Antibody Fv mutants at an acidic, hydrophobic face of a DUF1292 domain protein

The target is a DUF1292 domain-containing protein from Bacillaceae, and the sequence below may be one domain of it. The site poses a mixed chemical problem. Greasy side chains (Leu23, Met25, Val26, Phe27, Phe70, Phe79) want nonpolar partners, but they sit beside a run of acids, Glu28 to Glu31, with Glu83 close by and Lys82 as a lone base next to it. A binder has to cover the grease, answer the acids and still offer Lys82 something negative or polar. No measurements lie behind this document: the structures and the effects on binding are all computed.

The binder is an antibody Fv. Its residues carry the prefix H: or L: for heavy or light chain, numbered straight along each chain; residues without a prefix belong to the target. The parent is always the best design so far.

Target sequence: MSKPLELDGAKVLVFTKNDTTKLLMVFEEEEGSPREVPITALAIAEYDNDDRFYLFLCDKDWEVQADYLFDSVEESMHFAAKEFGIFEKEWSV

Starting binder: VH: EVQLVQSGGGLVKPGGSLRLSCAASGITLSLFEMSWVRQAPGKGLEWVSVIYVSGSTDYADSVKGRFTISRDNSKNTLYLQMNSLRAEDTAVYYCARETLRRGGFRSFQYWGQGTLVTVSS VL: DIQMTQSPSSLSASVGDRVTITCRASQSIGKALNWYQQKPGKAPKLLIYAASNLKSGVPSRFSGSGSETEFTLTISSLHPDDFATYYCQQDDIFSPITFGQGTKVEIK

The predicted pose of the binder on its target:
């Protein structure tokens, strides 16, 4: 099991399983031929001295492909539930 | 290649119902946010509804309670059920797919060809 | 809701002209702004995403700039194929999607 302690320099607070057999969505690159990057995990993280929280959309290698910024972990989790169907029980500390 | 092929539409009296279809090929619809966007004759674009990857939905206030967006994953098809139609619902209806890009930015990269709905006595 | 106001509503131009269309958001949207081209009887076509990124296959005479509340679409030298209606669209994740009212570019 690979627990992500830090992503893109931010401290990970909670995270989902990274399950390559269950895609959350597909991120598409514009440059060159269309490259599809499956999103397979989410994490919520914070930077030092920032009281806002990042929802990271990650690929199979825990590379951050996109992020959204929220005022609270609760708002981040509500967005994840609404957009991706990721509910409370799927988050780990 | 991604294609969105629309069907349904036509002439209907006020208070009537129609169901629009948008069949996708080249993508798995359930992995993307899908929207309906409409355009009244000679007017601009108006977002109508979205279905998220989760299956959750949102609606413009003007159609809430009358329109239902849905999808059938086994048929890779998006639907818009339109009930209690009004003259102001007369428009060309487009299905459109959001594309997520690096940085979390989204845009309507793929569109269906449009389906005309005319609500008239 | 976030209102998107385009100006001008229409313009007449000649082939070779530089055309500038502006879009103003009623509150900051960062760079979450897309531009579309639409010709009569056709679906909109994405030109620019995230304020300034040119969609693959779109001619380099199109460019976008701006952030927060003020955005610009520029056509550096108008071609016959560019006579169309242009829409901006905000994609702020906290707000319902809204479009500008459109800018019709007509041949002079």
């Amino acid at each position: 099991m690979s627990k992500p302690l830090e992503l893109d320099g931010a401290k990970v607070l909670v995270f989902t399983k990274n399950d390559t057999t269950k895609l959350l969505m597909v991120f598409e690159e514009e440059e060159g031929s269309p490259r599809e990057v499956p999103i397979t995990a989410l994490a919520i993280a914070e930077y030092d001295n920032d009281d806002r929280f990042y929802l990271f959309l990650c690929d199979k290698d825990w590379e951050v492909q996109a992020d959204y910024l929220f005022d609270s972990v609760e708002e981040s989790m509500h967005f994840a539930a609404k957009e991706f169907g990721i509910f409370e029980k799927e988050w780990s500390v | 290649e991604v294609q969105l092929v629309q069907s349904g539409g036509g002439l209907v009296k006020p208070g009537g119902s129609l169901r629009l279809s948008c069949a996708a090929s080249g993508i798995t619809l359930s992995l993307f946010e899908m929207s309906w966007v409409r355009q009244a004759p000679g007017k601009g674009l108006e977002w109508v509804s979205v279905i998220y990857v989760s299956g959750s939905t949102d609606y413009a206030d003007s159609v809430k309670g009358r329109f239902t967006i849905s999808r059938d994953n086994s048929k890779n098809t998006l639907y818009l059920q339109m009930n209690s139609l009004r003259a102001e619902d007369t428009a060309v209806y487009y299905c459109a797919r959001e594309t997520l890009r690096r940085g979390g930015f989204r845009s309507f990269q793929y569109w269906g060809q449009g389906t005309l709905v005319t609500v008239s006595s | 809701d976030i209102q998107m106001t385009q100006s001008p509503s229409s313009l007449s131009a000649s082939v070779g002209d530089r055309v500038t269309i502006t879009c103003r958001a009623s509150q900051s949207i960062g760079k979450a702004l897309n531009w579309y081209q639409q010709k009569p009887g056709k679906a909109p076509k994405l030109l620019i995403y995230a304020a300034s990124n040119l969609k693959s296959g779109v001619p380099s005479r199109f460019s976008g700039s701006g952030s927060e509340t003020e955005f610009t679409l520029t056509i550096s030298s108008l071609h016959p194929d560019d006579f169309a209606t242009y829409y901006c669209q905000q994609d702020d994740i906290f707000s319902p999607i809204t479009f500008g009212q459109g800018t019709k570019v007509e041949i002079k």

1. The first mutant combines H:serine 56 to asparagine, H:arginine 102 to lysine and H:phenylalanine 108 to leucine. In the parent, H:Ser56 hydrogen-bonds to the backbone of Lys82, H:Arg102 pairs with Glu29, reaches Gln65 and lies on Phe27, and H:Phe108 has no steady contact. The thing to know about this trio is that it is predicted to strengthen the interaction with the target, so all three mutations are carried forward. H:Asn56 keeps its bond to Lys82, whereas H:Lys102 only grazes Phe27 and Gln65. The contacts don't explain the gain.

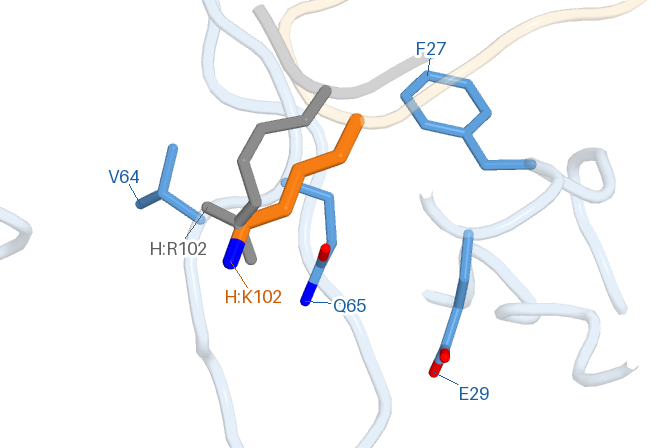
H:arginine 102 to lysine, near target residues Phe27, Glu29, Val64 and Gln65, with the old side chain in gray, the new one in orange and the target in blue. Only one of the repeated predictions is pictured each time, with dashes for its possible hydrogen bonds; the text counts only contacts that most of the models share.

2. Next come H:tyrosine 52 to phenylalanine, H:serine 54 to glutamine and L:serine 56 to threonine. H:Tyr52 lies on Lys82 and Glu83; H:Ser54 bonds to the backbone of Lys82, pairs backbone to backbone with Glu83 and touches Phe84; L:Ser56 rests on Glu31. Carrying these mutations, the binder is predicted to be badly impaired in binding relative to the parent, which stays. H:Phe52 keeps its place and L:Thr56 gains hydrogen bonds to Glu31, but H:Gln54 only leans on Phe84 and Gly85. The longer side chain probably doesn't fit serine's role, though the mutations were not separated.

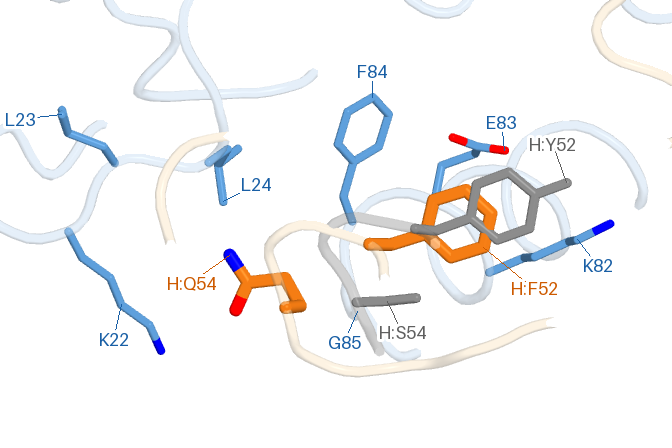
H:serine 54 to glutamine and H:tyrosine 52 to phenylalanine, near target residues Lys22, Leu23, Leu24, Lys82, Glu83, Phe84 and Gly85.

3. This mutant has H:tyrosine 52 to leucine, H:valine 53 to isoleucine and L:phenylalanine 94 to tryptophan. H:Tyr52 covers Lys82 and Glu83, H:Val53 just brushes Leu24 and Glu83, and L:Phe94 sits on Phe70. Predicted binding to the target after these mutations: about unchanged, tentatively, and the parent is kept. H:Leu52 holds the same contacts, H:Ile53 adds Phe84 and a backbone bond to Glu83, and L:Trp94 adds Glu75. Against that, the salt bridge from H:Asp58 to Lys82 disappears, so gains and losses may simply offset.

4. Here the mutations are H:valine 53 to tyrosine, H:arginine 97 to phenylalanine and H:glycine 104 to isoleucine. H:Val53 has only light contact, H:Arg97 forms a salt bridge with Glu28, and the backbone of H:Gly104 bonds to Tyr68. The combination appears strongly detrimental to binding in the prediction, and the parent stands. The model settles on no reliable placement, so there are no new contacts to read. One likely contributor is that phenylalanine cannot answer the charge of Glu28.

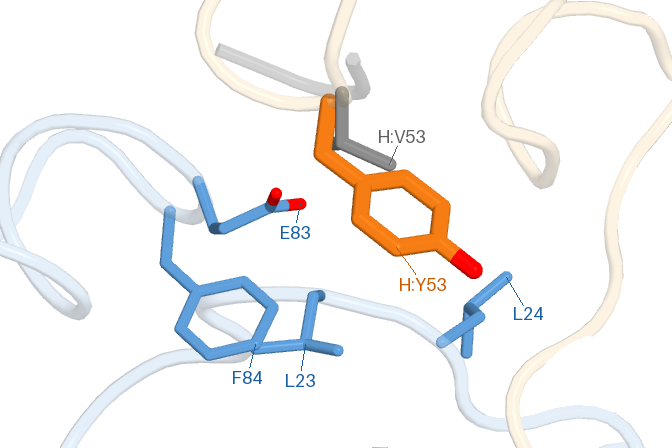
H:valine 53 to tyrosine, near target residues Leu23, Leu24, Glu83 and Phe84.

5. The mutant carries H:valine 53 to threonine, H:threonine 99 to lysine and H:lysine 102 to arginine, the last restoring the original residue. H:Val53 brushes Leu24 and Glu83, H:Thr99 rests on Glu28, and H:Lys102 grazes Phe27 and Gln65. The thing to know about this set is that it is predicted to strengthen the interaction with the target; it becomes the parent, with all three mutations kept. H:Thr53 now hydrogen-bonds to the backbone of Leu24 and Glu83, H:Lys99 lies loosely along Glu28 to Glu31, and H:Arg102 covers Phe27. Threonine's hydroxyl, which valine lacks, plausibly helps, but the shares can't be divided.

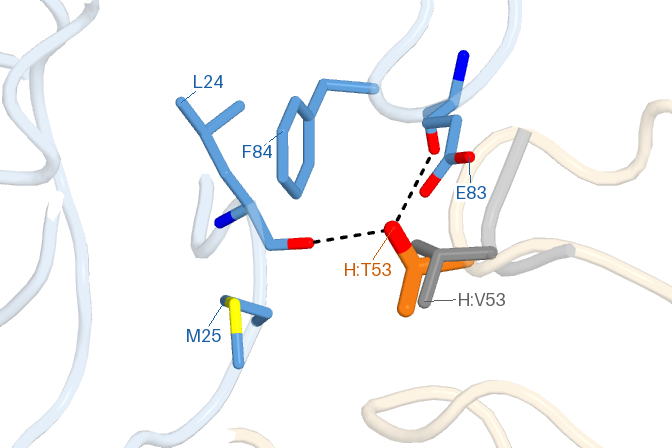
H:valine 53 to threonine, near target residues Leu24, Met25, Glu83 and Phe84.

6. Now H:tyrosine 52 to serine, H:aspartate 58 to glutamine and L:isoleucine 93 to proline are combined. H:Tyr52 covers Lys82 and Glu83, H:Asp58 forms a salt bridge with Lys82, and L:Ile93 nestles among Tyr68, Phe70 and Phe79. Carrying them, the binder is predicted to be severely impaired in binding relative to the parent, which is retained. No trustworthy arrangement emerges, so the new side chains can't be interpreted. Neutral glutamine cannot replace aspartate's charge opposite Lys82, which may be part of the loss.

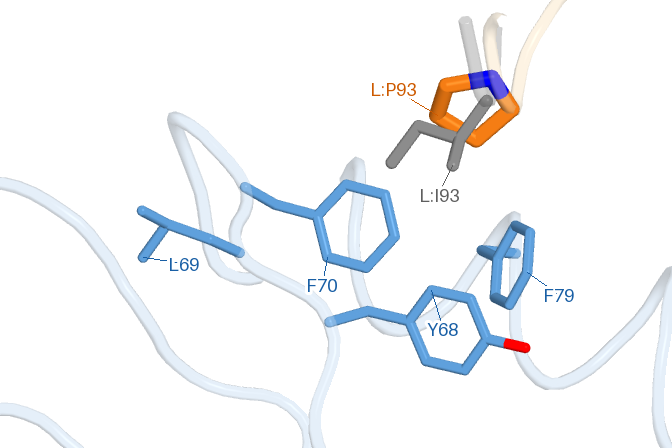
L:isoleucine 93 to proline, near target residues Tyr68, Leu69, Phe70 and Phe79.

7. This mutant pairs H:arginine 101 to tyrosine with L:aspartate 91 to asparagine. H:Arg101 makes a salt bridge with Glu31; L:Asp91 has no steady contact. Predicted binding to the target after the two mutations: improved, tentatively, and both pass into the new parent. H:Tyr101 touches Phe27 and Glu30 only lightly. Elsewhere H:Lys99 gains a hydrogen bond to the backbone of Glu28, and the backbone of H:Gly103 bonds to Asp67. These neighbouring bonds may outweigh the lost salt bridge, though neither mutation is isolated.

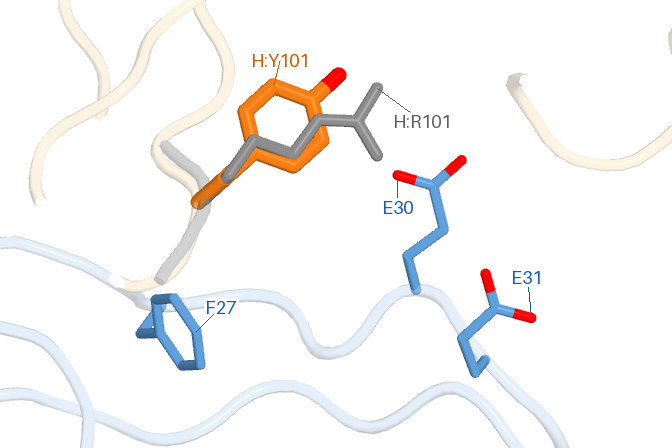
H:arginine 101 to tyrosine, near target residues Phe27, Glu30 and Glu31.

8. The mutations are H:serine 54 to asparagine and H:glycine 104 to aspartate. H:Ser54 bonds to the backbone of Lys82, pairs with the backbone of Glu83 and touches Phe84, while H:Gly104 pairs backbone to backbone with Asp67. Together they appear strongly detrimental to binding in the prediction, and the parent remains. The model loses a dependable placement. A plausible reason is that the new aspartate brings negative charge close to Asp67.

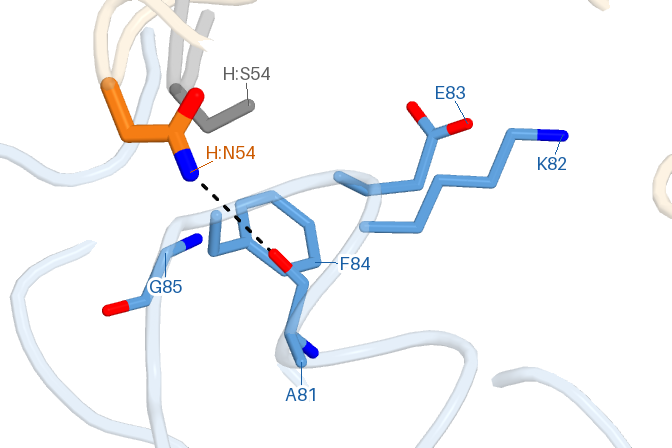
H:serine 54 to asparagine, near target residues Ala81, Lys82, Glu83, Phe84 and Gly85.

9. Three mutations meet here: H:tyrosine 52 to asparagine, H:arginine 97 to lysine and H:arginine 102 to proline. H:Tyr52 hydrogen-bonds to Lys82 and covers it and Glu83, H:Arg97 pairs with Glu28, and H:Arg102 bonds to the backbone of Gln65. The thing to know about this mutant is that it is predicted to weaken the interaction with the target greatly; the parent is unchanged. Again there is no credible pose to inspect. Proline's side chain has nothing to hydrogen-bond to Gln65 with, which may contribute.

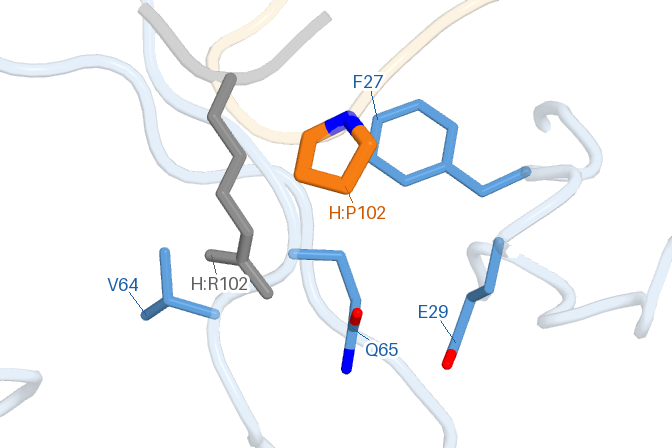
H:arginine 102 to proline, near target residues Phe27, Glu29, Val64 and Gln65.

10. H:tyrosine 52 to leucine returns, now with H:threonine 53 to serine. H:Tyr52 bonds to Lys82 and covers Glu83, and H:Thr53 bonds to the backbone of Leu24 and Glu83. Carrying this pair, the binder is predicted to be much impaired in binding relative to the parent, which stays. H:Ser53 keeps its hydrogen bonds and H:Leu52 still covers Lys82 and Glu83, but leucine cannot make tyrosine's hydrogen bond. That bond was absent from the parent in which leucine was tolerated, which may be why the results differ.

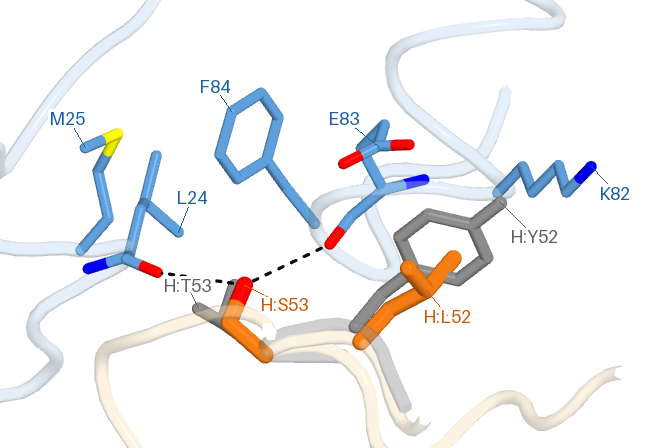
H:threonine 53 to serine and H:tyrosine 52 to leucine, near target residues Leu24, Met25, Lys82, Glu83 and Phe84.

11. This mutant joins H:tyrosine 52 to lysine, H:arginine 102 to valine and H:glycine 104 to arginine. The parent residues bond to Lys82, to the backbone of Gln65 and, backbone to backbone, to Asp67, respectively. Predicted binding to the target after these changes: sharply reduced, tentatively, so none is adopted. The placement is too uncertain to yield contacts. Lysine at H:52 would set like charge against Lys82, a probable handicap.

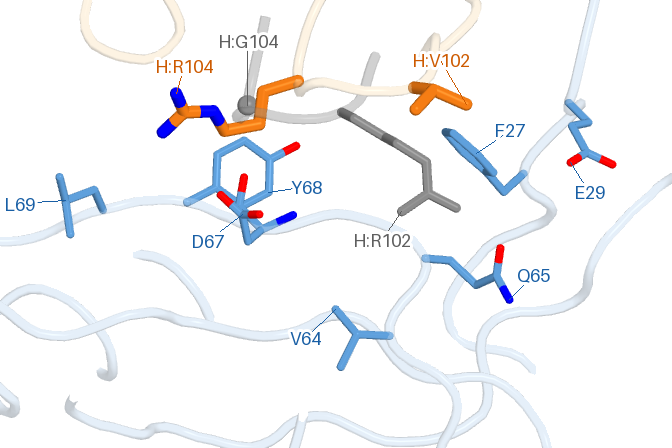
H:arginine 102 to valine and H:glycine 104 to arginine, near target residues Phe27, Glu29, Val64, Gln65, Asp67, Tyr68 and Leu69.

12. The set is H:glutamate 33 to leucine, H:arginine 106 to leucine and L:isoleucine 93 to arginine. H:Glu33 sits uncomfortably near Glu83, a like charge; H:Arg106 forms a salt bridge with Glu83; L:Ile93 contacts Tyr68, Phe70 and Phe79. The trio appears strongly detrimental to binding in the prediction, and the parent holds. H:Leu33 and H:Leu106 make only slight contact, while L:Arg93 bonds to the backbone of Leu69 and keeps just Phe70. Removing the repulsion at H:33 doesn't rescue the mutant, perhaps because the salt bridge at H:106 goes too.

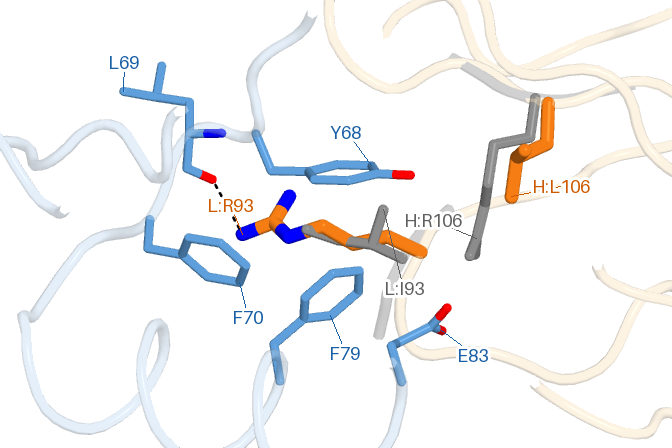
L:isoleucine 93 to arginine and H:arginine 106 to leucine, near target residues Tyr68, Leu69, Phe70, Phe79 and Glu83.

13. Here H:arginine 102 to asparagine accompanies H:arginine 106 to isoleucine. H:Arg102 bonds to the backbone of Gln65 and H:Arg106 pairs with Glu83. The thing to know about this double mutant is that it is predicted to weaken the interaction with the target greatly, leaving the parent in place. H:Asn102 skims Phe27, Gln65 and Ala66, H:Ile106 skims Tyr68, and H:Asp58 loses its salt bridge with Lys82. Uncharged isoleucine cannot pair with Glu83, a likely part of the cost.

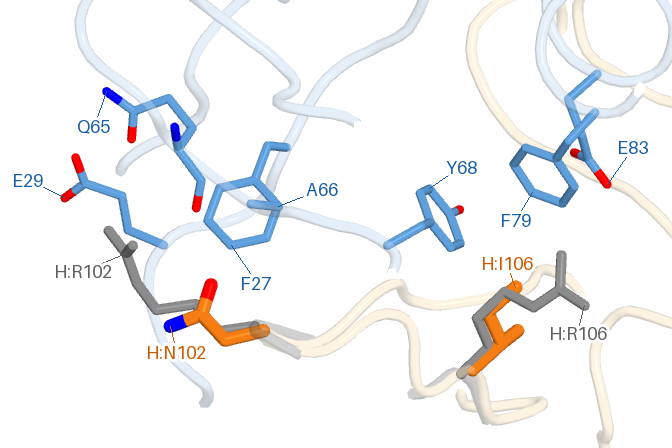
H:arginine 102 to asparagine and H:arginine 106 to isoleucine, near target residues Phe27, Glu29, Gln65, Ala66, Tyr68, Phe79 and Glu83.

14. The mutant has H:leucine 31 to isoleucine, H:arginine 102 to threonine and L:serine 56 to leucine. H:Leu31 covers Leu23, Met25 and Val26 and shares a backbone bond with Val26; H:Arg102 bonds to the backbone of Gln65; L:Ser56 is idle. Carrying them, the binder is predicted to be heavily impaired in binding relative to the parent, which is kept. H:Ile31 loses Met25 and the backbone bond, H:Thr102 barely meets Phe27, and L:Leu56 grazes Glu31 and Gly32. Threonine's short side chain probably can't replace arginine's reach to Gln65.

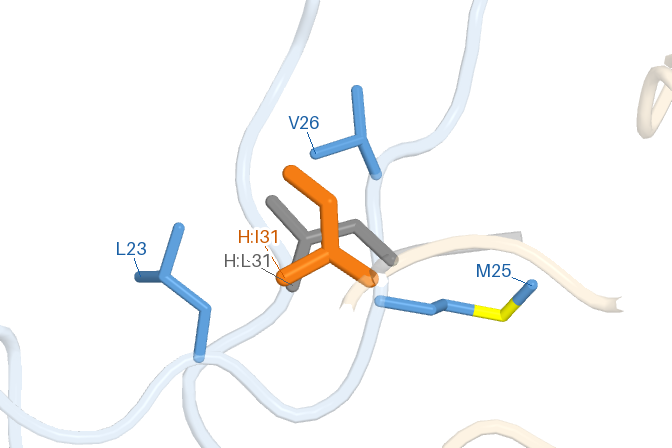
H:leucine 31 to isoleucine, near target residues Leu23, Met25 and Val26.

15. Three mutations follow: H:leucine 31 to arginine, H:phenylalanine 32 to valine and L:lysine 55 to arginine. H:Leu31 contacts Leu23, Met25 and Val26, H:Phe32 contacts Val26 and Glu28, and L:Lys55 touches nothing steadily. Predicted binding to the target after these mutations: reduced, tentatively, and the parent persists. H:Arg31 gives up Met25, H:Val32 has only a faint touch on Val26, and L:Arg55 gains a salt bridge with Glu31. That new charge pair doesn't make up the deficit, perhaps because nonpolar cover is lost.

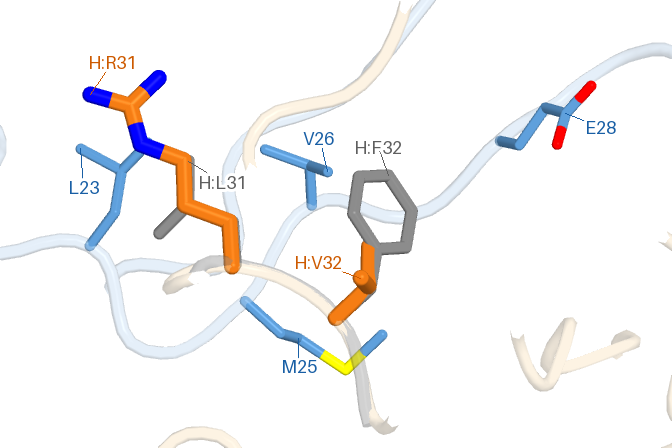
H:leucine 31 to arginine and H:phenylalanine 32 to valine, near target residues Leu23, Met25, Val26 and Glu28.

16. This one combines H:serine 54 to threonine with H:leucine 100 to tryptophan. H:Ser54 has its bonds to Lys82 and Glu83, and H:Leu100 fills in against Met25, Phe27, Ala66 and Tyr68. The pair appears strongly detrimental to binding in the prediction, and the parent is retained. H:Thr54 keeps only Phe84; H:Trp100 drops Ala66 but gains a backbone bond to Glu28, while H:Leu31 loses Leu23, Met25 and its bond to Val26. Tryptophan's bulk may be shifting its neighbours.

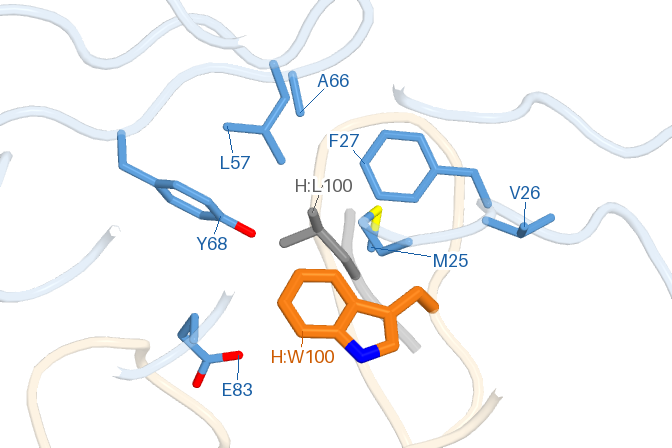
H:leucine 100 to tryptophan, near target residues Met25, Val26, Phe27, Leu57, Ala66, Tyr68 and Glu83.

17. The mutations are H:threonine 53 to valine, H:lysine 99 to arginine and H:tyrosine 101 to arginine, the first and last undoing earlier changes. H:Thr53 bonds to the backbone of Leu24 and Glu83, H:Lys99 to that of Glu28, and H:Tyr101 lightly meets Phe27 and Glu30. The thing to know about this mutant is that it is predicted to weaken the interaction with the target greatly, so the parent stays. H:Arg99 gains salt bridges with Glu28 and Glu31, and H:Arg101 pairs with Glu31, yet H:Val53 has no hydroxyl to bond with. Extra charge pairs evidently don't guarantee a better prediction.

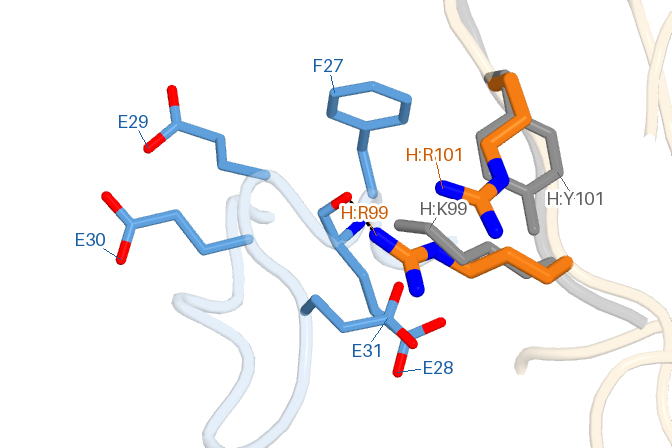
H:lysine 99 to arginine and H:tyrosine 101 to arginine, near target residues Phe27, Glu28, Glu29, Glu30 and Glu31.

18. H:serine 54 to asparagine is tried again, now with H:glycine 103 to isoleucine. H:Ser54 bonds to the backbone of Lys82 and pairs with that of Glu83, and the backbone of H:Gly103 bonds to Asp67. Carrying both, the binder is predicted to be impaired in binding relative to the parent, which is not replaced. H:Asn54 keeps its bond to Lys82 but loses the backbone pairing with Glu83, and H:Ile103 barely reaches Asp67. Isoleucine's added bulk may be keeping that backbone away.

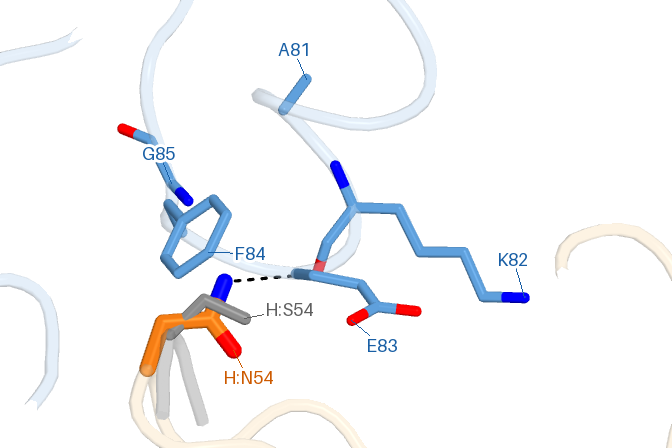
H:serine 54 to asparagine, near target residues Ala81, Lys82, Glu83, Phe84 and Gly85.

The overall best is the seventh mutant, predicted to bind far better than the starting design. It differs from the start by H:Thr53, H:Asn56, H:Lys99, H:Tyr101, H:Leu108 and L:Asn91; H:102 is arginine again.

Final binder: VH: EVQLVQSGGGLVKPGGSLRLSCAASGITLSLFEMSWVRQAPGKGLEWVSVIYTSGNTDYADSVKGRFTISRDNSKNTLYLQMNSLRAEDTAVYYCAREKLYRGGFRSLQYWGQGTLVTVSS VL: DIQMTQSPSSLSASVGDRVTITCRASQSIGKALNWYQQKPGKAPKLLIYAASNLKSGVPSRFSGSGSETEFTLTISSLHPDDFATYYCQQNDIFSPITFGQGTKVEIK

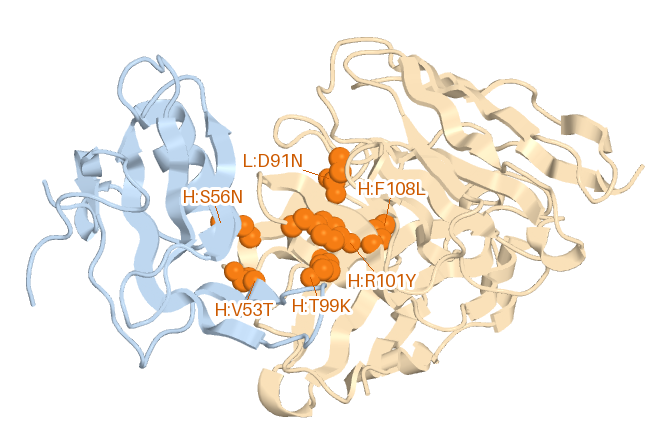
The whole final complex, with the target in pale blue, the binder in pale orange and the side chains that differ from the start as orange spheres.

What does this target want from a binder? The predictions favor nonpolar cover over its greasy strands: leucine at H:31 and H:100, phenylalanine at H:32 and isoleucine at L:93, since every replacement tried there comes in a losing mutant. L:94 tolerates a larger aromatic, at least in company. Around Lys82 and Glu83, they favor tyrosine at H:52, small serine at H:54, a hydroxyl at H:53, asparagine at H:56 and aspartate at H:58. Leucine at H:52 is neutral in one setting and costly in another, so that preference depends on context.

Against the acids, the predictions favor arginine at H:97 and H:106, and lysine at H:99. More charge is not automatically better: H:101 does best as tyrosine, even though arginine there forms a salt bridge. H:102 favors a long basic side chain, and the shorter or uncharged ones all appear in losing mutants. The glycines at H:103 and H:104 are best left alone, because their backbones meet Asp67 and every side chain added there accompanies a loss.

The things to avoid are bulk at H:54 and the glycines, lost charge opposite Glu28, Glu83 or Lys82, and positive charge at H:52 or L:93. Nearly all of this rests on mutations made together, so each preference is a lead to test singly, not a settled rule.